A tyrosine stands out from one helix of the target, offering both a flat ring to pack against and a hydroxyl for hydrogen bonding. The target is a response regulator receiver domain-containing protein from Maribacter, and its partner is an 86-residue helical minibinder. Every structure and effect described here comes from a computer prediction, not from measurement.

The target sequence is: MKVDTVCIIDDDPICVYGTKILLNHNNFVSANILVYEDGYEALNNLTSLLKSGQRMPDIILLDLNMPVMNGWEFLDKFQKLTFRNKPQVFIVSSHFDQSEIKKGRSYELVRDFISKPLIAKNLNDIIAMSKVAV

The binder starts as: MKKEEKKKIAASIFVEGMALMSLAMKGILGIAEKKRVDRLLTKAVELEEEPDDELIDELLKEIEELKKIAKKKLKKKKKKKKKKKN

The two are predicted to dock like this:
Amino acid sequence: MKVDTVCIIDDDPICVYGTKILLNHNNFVSANILVYEDGYEALNNLTSLLKSGQRMPDIILLDLNMPVMNGWEFLDKFQKLTFRNKPQVFIVSSHFDQSEIKKGRSYELVRDFISKPLIAKNLNDIIAMSKVAV
Amino acid sequence: MKKEEKKKIAASIFVEGMALMSLAMKGILGIAEKKRVDRLLTKAVELEEEPDDELIDELLKEIEELKKIAKKKLKKKKKKKKKKKN
Repeated sequence: MKVDTVCIIDDDPICVYGTKILLNHNNFVSANILVYEDGYEALNNLTSLLKSGQRMPDIILLDLNMPVMNGWEFLDKFQKLTFRNKPQVFIVSSHFDQSEIKKGRSYELVRDFISKPLIAKNLNDIIAMSKVAV
Repeated sequence: MKKEEKKKIAASIFVEGMALMSLAMKGILGIAEKKRVDRLLTKAVELEEEPDDELIDELLKEIEELKKIAKKKLKKKKKKKKKKKN
């Protein structure tokens, strides 16, 4: 069973580059990749998809530290939307402590935290987890 | 060596390749080296899925060669900076 669309929300071009390599070589992900460089761009574009009745991404790989609108601000606004298909958010960050893990778990959409840099094992785990009912 | 250990080596190669790509994006490594790093990263992902001793050795050698190039270019930048300061 393939994941149809993955959305990357990350301002770091090296992180985006590496994630694309992983996704493009994964047999369980189709070729649909959305990339946004900050939370504001992501929120505007994803809200537009929702309003037009288009499919939301199945998986969102969300960085916390971004300019304009950070990952937490994005989650606060994004979680208020009503979805036909709920995206599953995986927070991908270089550093997070127990208070941040606890905070992230308070968001219904957030499935897990992944440490940067993302590697093939992480993506395989994300895809496997995404197939398990919540 | 066990399959699990080979997969961990492949992941390590990918992480080191990402560090080299970061240097290439900063302009420290040239376009030719950037293409080499891109191929290395792709092969490291394949290696993690299907471990292979010969490919492990190939990619470890490639990493060491690229690191030497990066070290040499960083050293030249430091000498240039000192000369401009003097």

That tyrosine is the target's Y17, in a largely nonpolar helical surface with P13, I14, G18, I21, L22 and H25. The target's acidic D12 lies in an adjoining loop, and its P117, L118 and I119 lead into a helix bearing A120, K121 and N124. The binder faces this site with helices 1 and 2. Each mutant is built from, and compared with, the best binder so far, called the parent sequence.

The first mutant combines S22A and E48K. On helix 1, S22 rests against target I14; on helix 2, E48 lies against target A120 and hydrogen-bonds to the backbone of target K121. The prediction flags the pair as probably far looser than the parent sequence. No reliable bound arrangement emerges. Lysine cannot accept a hydrogen bond as glutamate does, which may matter, but either change could be responsible.

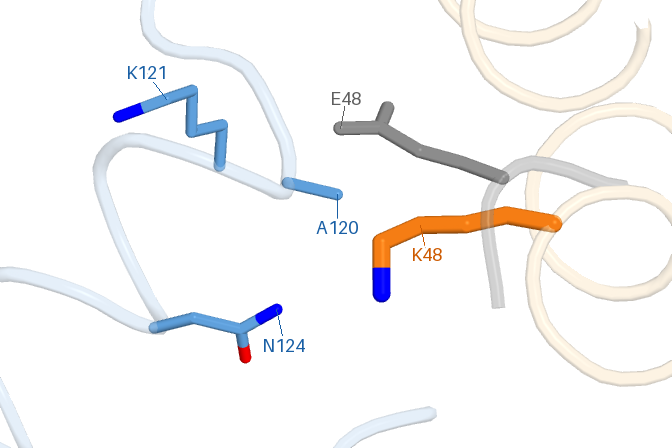
E48K near target A120, K121 and N124, with the old side chain in gray, the new one in orange and target residues in blue. Only one of the repeated predictions is pictured each time, with dashes for its possible hydrogen bonds; only those that persist from model to model count as bonds in the text.

Next, T42H replaces a helix 2 threonine that leans on target H25. Its predicted effect on binding is strongly detrimental. The binder cannot be placed with confidence, so there are no contacts to explain why histidine fares badly in this sequence.

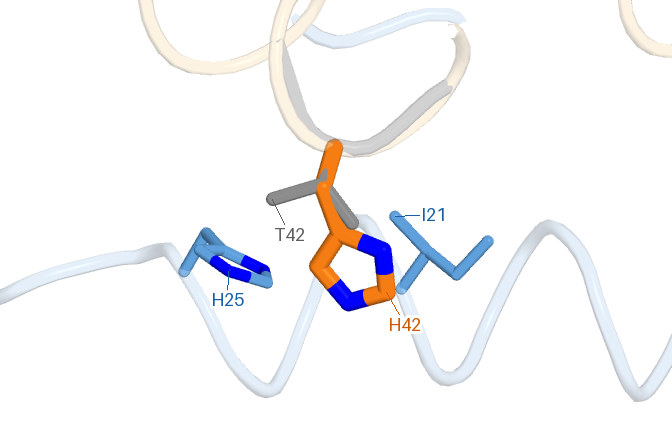
T42H, laid onto the earlier design's pose, beside target I21 and H25.

F14V, M25I, V45A and E48L come together. On helix 1, F14 covers target G18 and L22, and M25 meets target P13, I14 and Y17. On helix 2, V45 grazes target I21, L22 and H25, while E48 engages target A120 and K121. When these changes are introduced, the modelled complex is much weaker. Its geometry is uncertain; smaller nonpolar side chains and a missing hydrogen bond acceptor could both contribute.

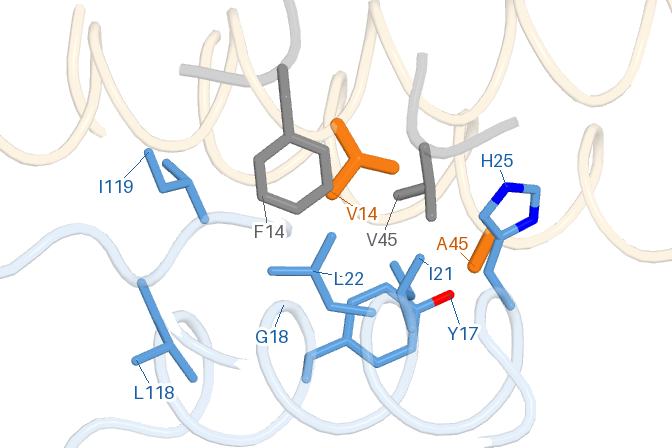
F14V and V45A with target residues including G18, I21, L22 and H25.

S22R exchanges the small serine beside target I14 for a long, positively charged side chain. Predicted binding goes up sharply. R22 still lies against target I14 and now forms a salt bridge with target D12. Arginine probably suits this spot because its hydrocarbon stem can cross the isoleucine while its charged tip reaches the acid. This mutant becomes the parent sequence.

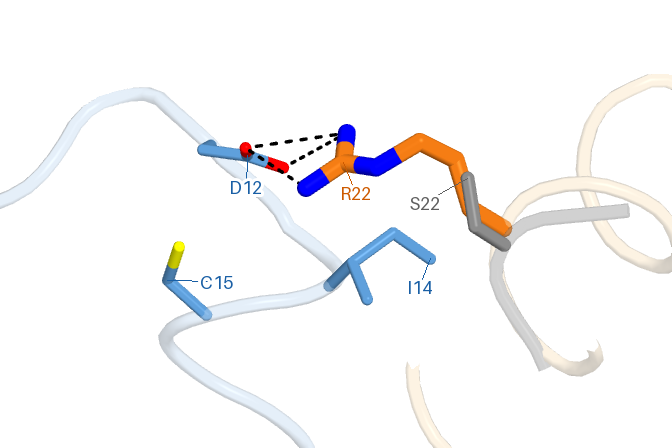
S22R beside target D12, I14 and C15.

F14K and D38Y alter the ring over target G18 and L22 and the helix 2 aspartate that hydrogen-bonds to target Y17. When they are applied, contact with the target is expected to weaken greatly. No dependable pose is found. Burying a charge on a nonpolar patch is usually costly, though losing the aspartate could matter too.

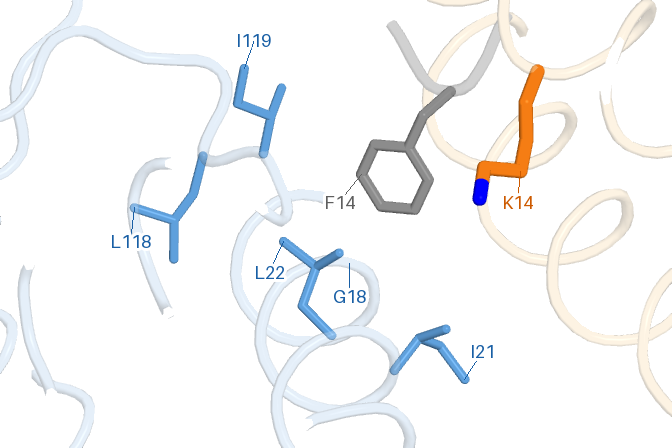
F14K among target G18, I21, L22, L118 and I119.

Another mutant carries A11V, R22F, T42D and E49Q. In the parent sequence, A11 on helix 1 sits against target I119 and R22 pairs with target D12, while on helix 2 T42 skims target I21 and E49 skims target H25. This variant is predicted to bind far less tightly. Its position on the target is unresolved. Phenylalanine cannot make the salt bridge, one plausible cause among several.

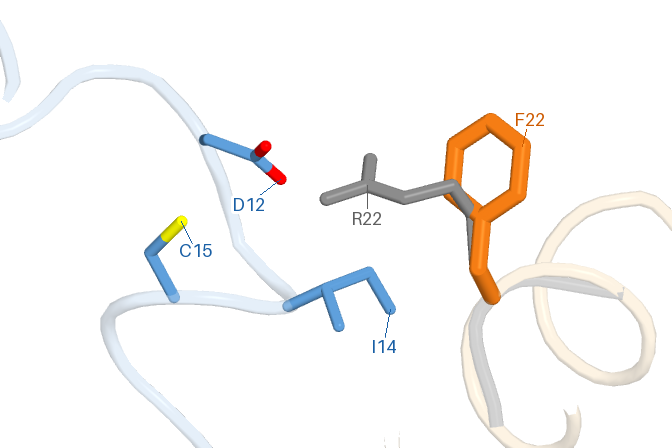
R22F, laid onto the earlier design's pose, near target D12, I14 and C15.

R22H changes only the arginine that spans target I14 and D12. It is flagged in the prediction as probably much looser than the parent sequence. H22 makes no salt bridge and only brushes target I14. The binder's M21 gains contact with target I14, and its M25 with target P13, without making up the loss. Histidine, shorter and mostly neutral, apparently lacks the necessary reach and charge.

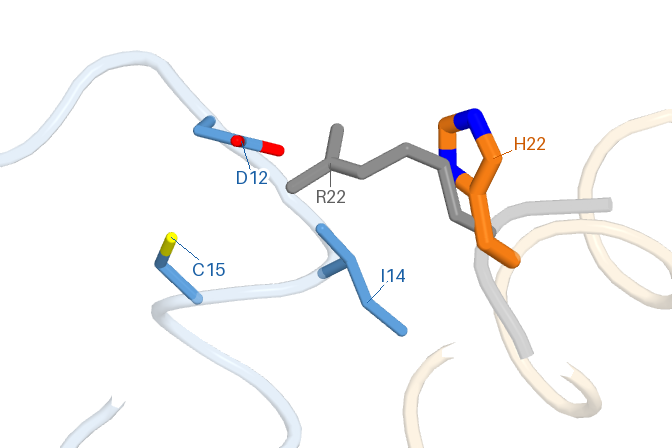
R22H beside target D12, I14 and C15.

M25Q puts an amide in place of the methionine lying on target I14 and Y17. The computed effect on binding is detrimental. Q25 keeps its contact with target I14 but loses the tyrosine. Since the two side chains are similar in length, polarity is the likelier problem on this greasy surface.

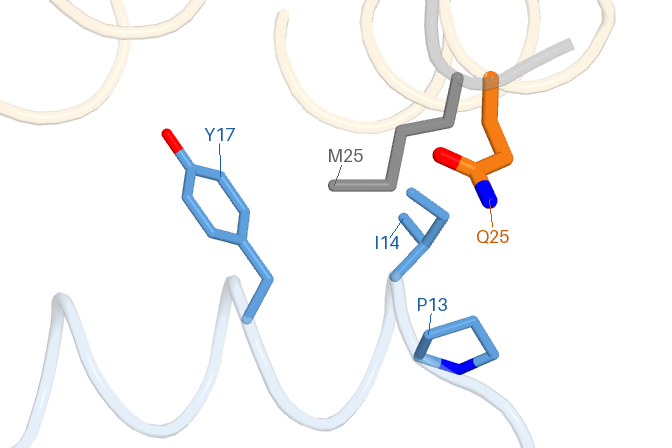
M25Q facing target P13, I14 and Y17.

T42S and V45A trim helix 2, where T42 grazes target I21 and V45 now rests on target L22 and H25. With both introduced, the modelled complex is about as tight as before. S42 brushes target I21 and H25, A45 keeps only target H25, and the binder's M25 loses its packing with target Y17. This stretch seems to tolerate small side chains, but the parent sequence is retained.

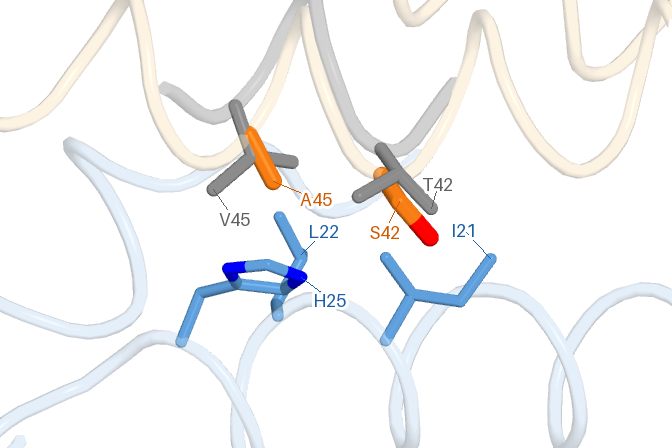
V45A and T42S opposite target I21, L22 and H25.

M25F and T42H place rings where methionine meets target I14 and Y17 and threonine skims target I21. Binding goes up in the prediction. F25 spreads over target P13, I14 and Y17, and H42 settles against target I21 and H25. Broader packing is a reasonable explanation, though the credit cannot be divided. T42H alone fared badly in the starting design, so its effect appears to depend on the surrounding sequence. Both changes join S22R in the parent sequence.

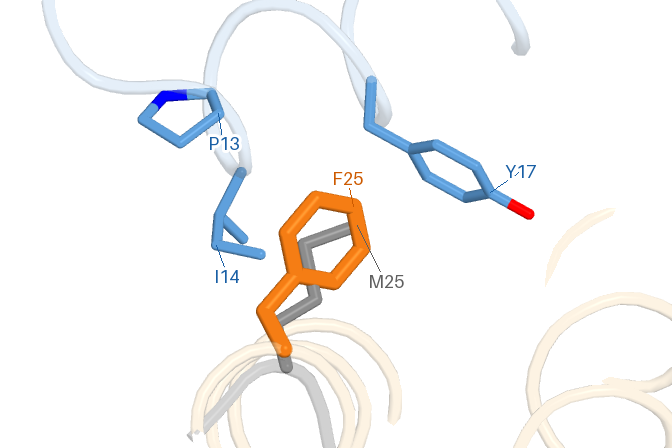
M25F facing target P13, I14 and Y17.

Now come F14M, F25L, V45L and E49F. F14 covers target G18 and L22; F25 covers target P13, I14 and Y17; V45 meets target L22 and H25; and E49 just reaches target A120 and N124. When the set is applied, the predicted hold on the target weakens greatly. M14 finds no stable partner and L25 loses target Y17, while the binder's A11, V15 and H42 also lose contacts. L45 adds target I21 and F49 lies on target H25 and A120, but such gains seemingly cannot replace the packing along helix 1.

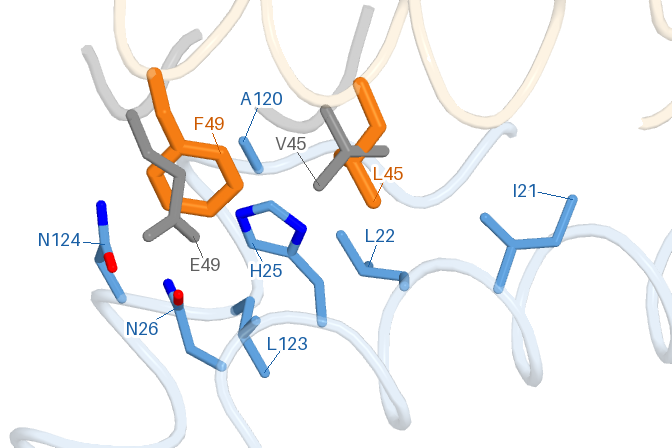
V45L and E49F with target residues including I21, L22, H25, A120 and N124.

K82G and K85N remove helix 3 lysines that have no lasting contact with the target. This variant is computed to bind about as tightly as the parent sequence. Neither replacement engages the target, which probably explains the result, although the binder's E48 loses a hydrogen bond to the backbone of target A120. The pair is not kept.

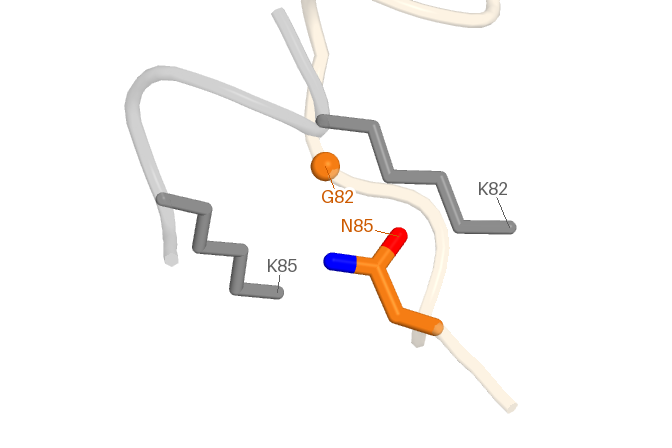
K82G and K85N, with the old binder laid onto the new pose and no target residue close enough to draw.

F14Y, R22K, D38N and E48R alter the ring on target G18 and L22, the salt bridge to target D12, the hydrogen bond to target Y17, and the bonds to the backbone of target A120 and K121. The prediction flags this mutant as probably far looser. No trustworthy complex emerges to single out a cause. Lysine keeps arginine's charge but not its reach, and E48R reverses a charge, so several costs may add up.

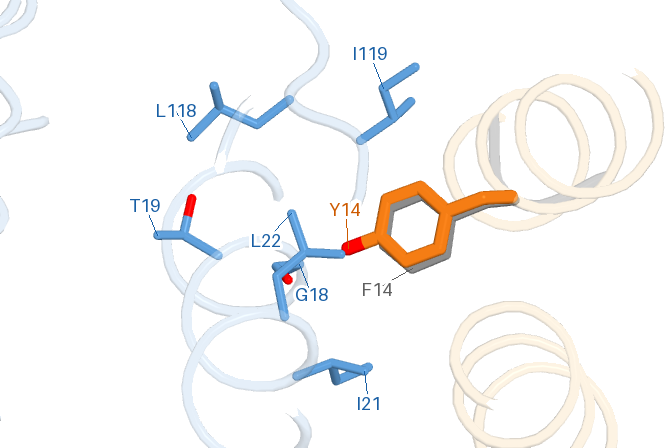
F14Y, laid onto the earlier design's pose, with target residues including G18, L22 and I119.

K8E reverses a charge on helix 1, at a position with no steady partner on the target. Its predicted effect on binding is neutral. E8 also stays clear of the interface, presumably why its charge matters little. The binder's E46 loses contact with target H25 and its E48 loses the bond to target A120, without evident cost. The parent sequence stands.

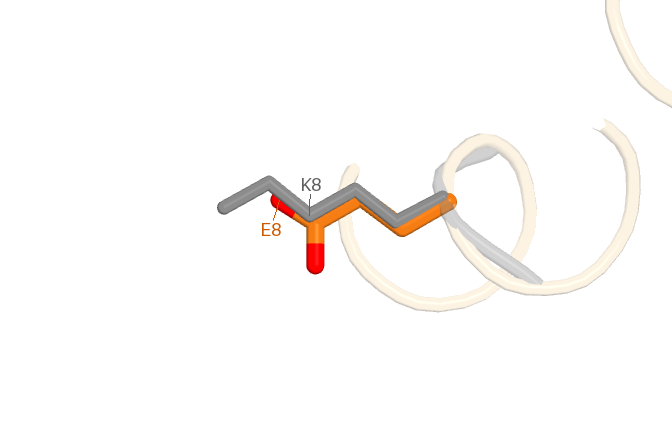
K8E, with no target residue near enough to draw.

M18E replaces the helix 1 methionine that lies across target I14 and G18. When it is introduced, the modelled complex is far weaker. The binder has no convincing placement. Glycine has no side chain and lets a partner approach closely, so a carboxylate here would probably lose its surrounding water with no opposite charge to compensate.

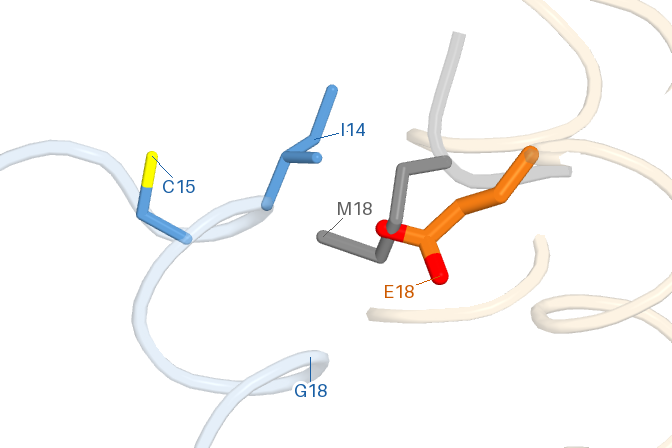
M18E near target I14, C15 and G18.

F14Y and H42K add a hydroxyl to the ring on target G18 and L22 and replace the histidine on target I21 and H25. Predicted binding stays put. Y14 hydrogen-bonds to the backbone of target G18 and touches target L22 and I119, while K42 only grazes target I21. The binder's A11 loses target I119, and its E48 loses the bond to target A120. Gains and losses may cancel, and neither change is carried forward.

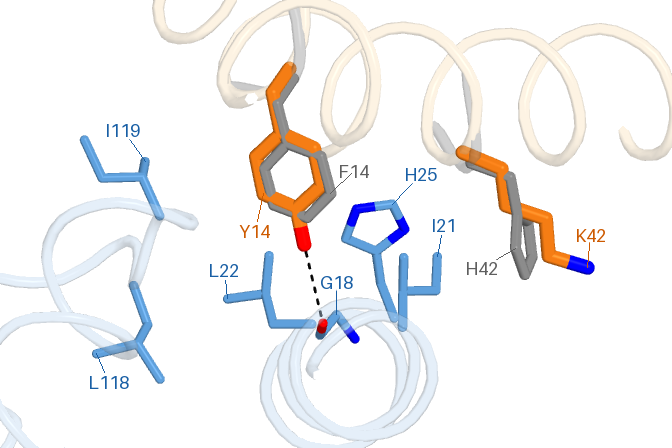
F14Y and H42K with target G18, I21, L22, H25, L118 and I119.

V15I, M18L, E33V and K85N arrive together. On helix 1, V15 touches target P117 and M18 lies over target I14 and G18; E33 on helix 2 and K85 make no regular contact. When these are applied, the hold on the target is expected to strengthen. I15 reaches target I119 as well as P117, and L18 keeps target I14. The binder's M21 gains target I14, and its L41 gains target Y17. A closer nonpolar fit seems likely, though no change is isolated. All four enter the parent sequence.

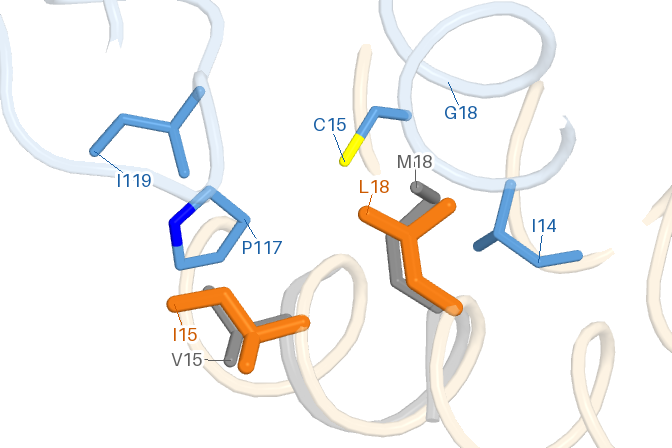
M18L and V15I with target I14, C15, G18, P117 and I119.

E48F replaces the glutamate bonded to the backbone of target A120 and K121. This variant is predicted to bind about as tightly as the parent sequence. F48 lies against the same target residues, while the binder's A11 loses target I119. Packing may substitute for the hydrogen bonds, but with no clear gain E48 stays.

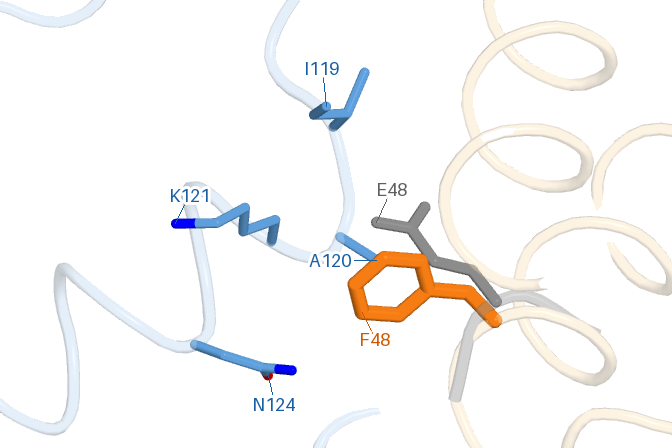
E48F beside target I119, A120, K121 and N124.

E46A shortens a helix 2 glutamate that only brushes target H25. The prediction flags it as probably indistinguishable from the parent sequence. A46 makes the same glancing contact, suggesting that the carboxylate contributes little, and the change is not adopted.

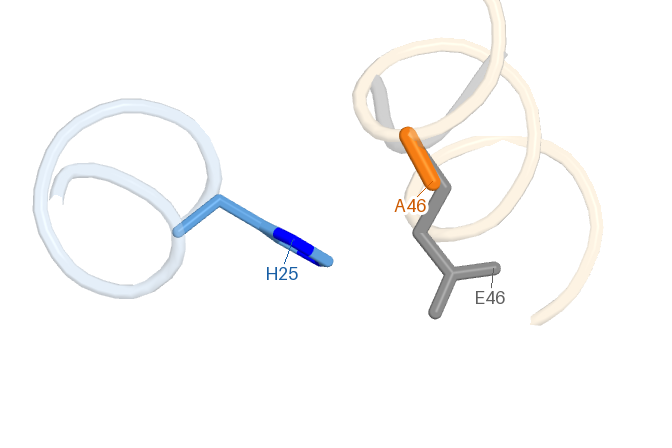
E46A near target H25.

The best design overall carries V15I, M18L, S22R, M25F, E33V, T42H and K85N. It is predicted to bind far better than the starting design, with a confidently modelled interface.

Its sequence is: MKKEEKKKIAASIFIEGLALMRLAFKGILGIAVKKRVDRLLHKAVELEEEPDDELIDELLKEIEELKKIAKKKLKKKKKKKKKKNN

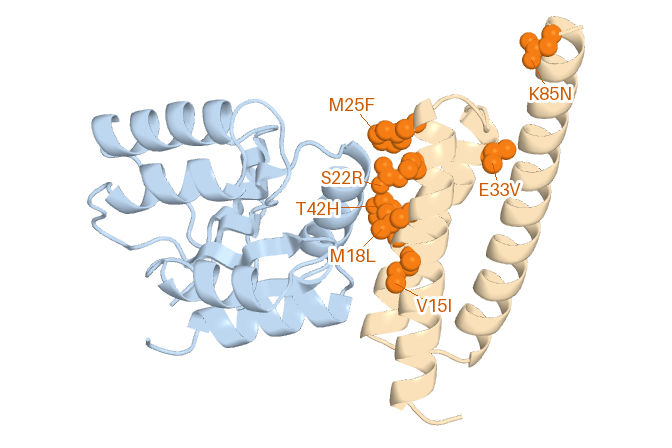
The whole final complex, with the target in pale blue, the binder in pale orange and side chains that differ from the start as orange spheres.

Against this target, the predictions favor a nonpolar stripe along binder helix 1, with arginine at position 22 reaching across target I14 to D12. That arginine is the only gain traced to a single change. The favored stripe has an aromatic ring at 14 over target G18 and L22, isoleucine at 15 against target P117 and I119, leucine or methionine at 18, methionine at 21, and phenylalanine at 25 over target P13, I14 and Y17. Most of these preferences rest on grouped changes, and position 21 is never varied.

On binder helix 2, the favored design meets target Y17 with D38 and L41, and covers target I21, L22 and H25 with H42 and V45. Binder positions 42, 45, 46 and 48 allow some variety, depending on the surrounding sequence, and changes confined to positions outside the interface make little difference. The predictions argue against an acid at 18, a polar amide at 25 and histidine at 22, and, less directly, against giving up the ring at 14 or the aspartate at 38.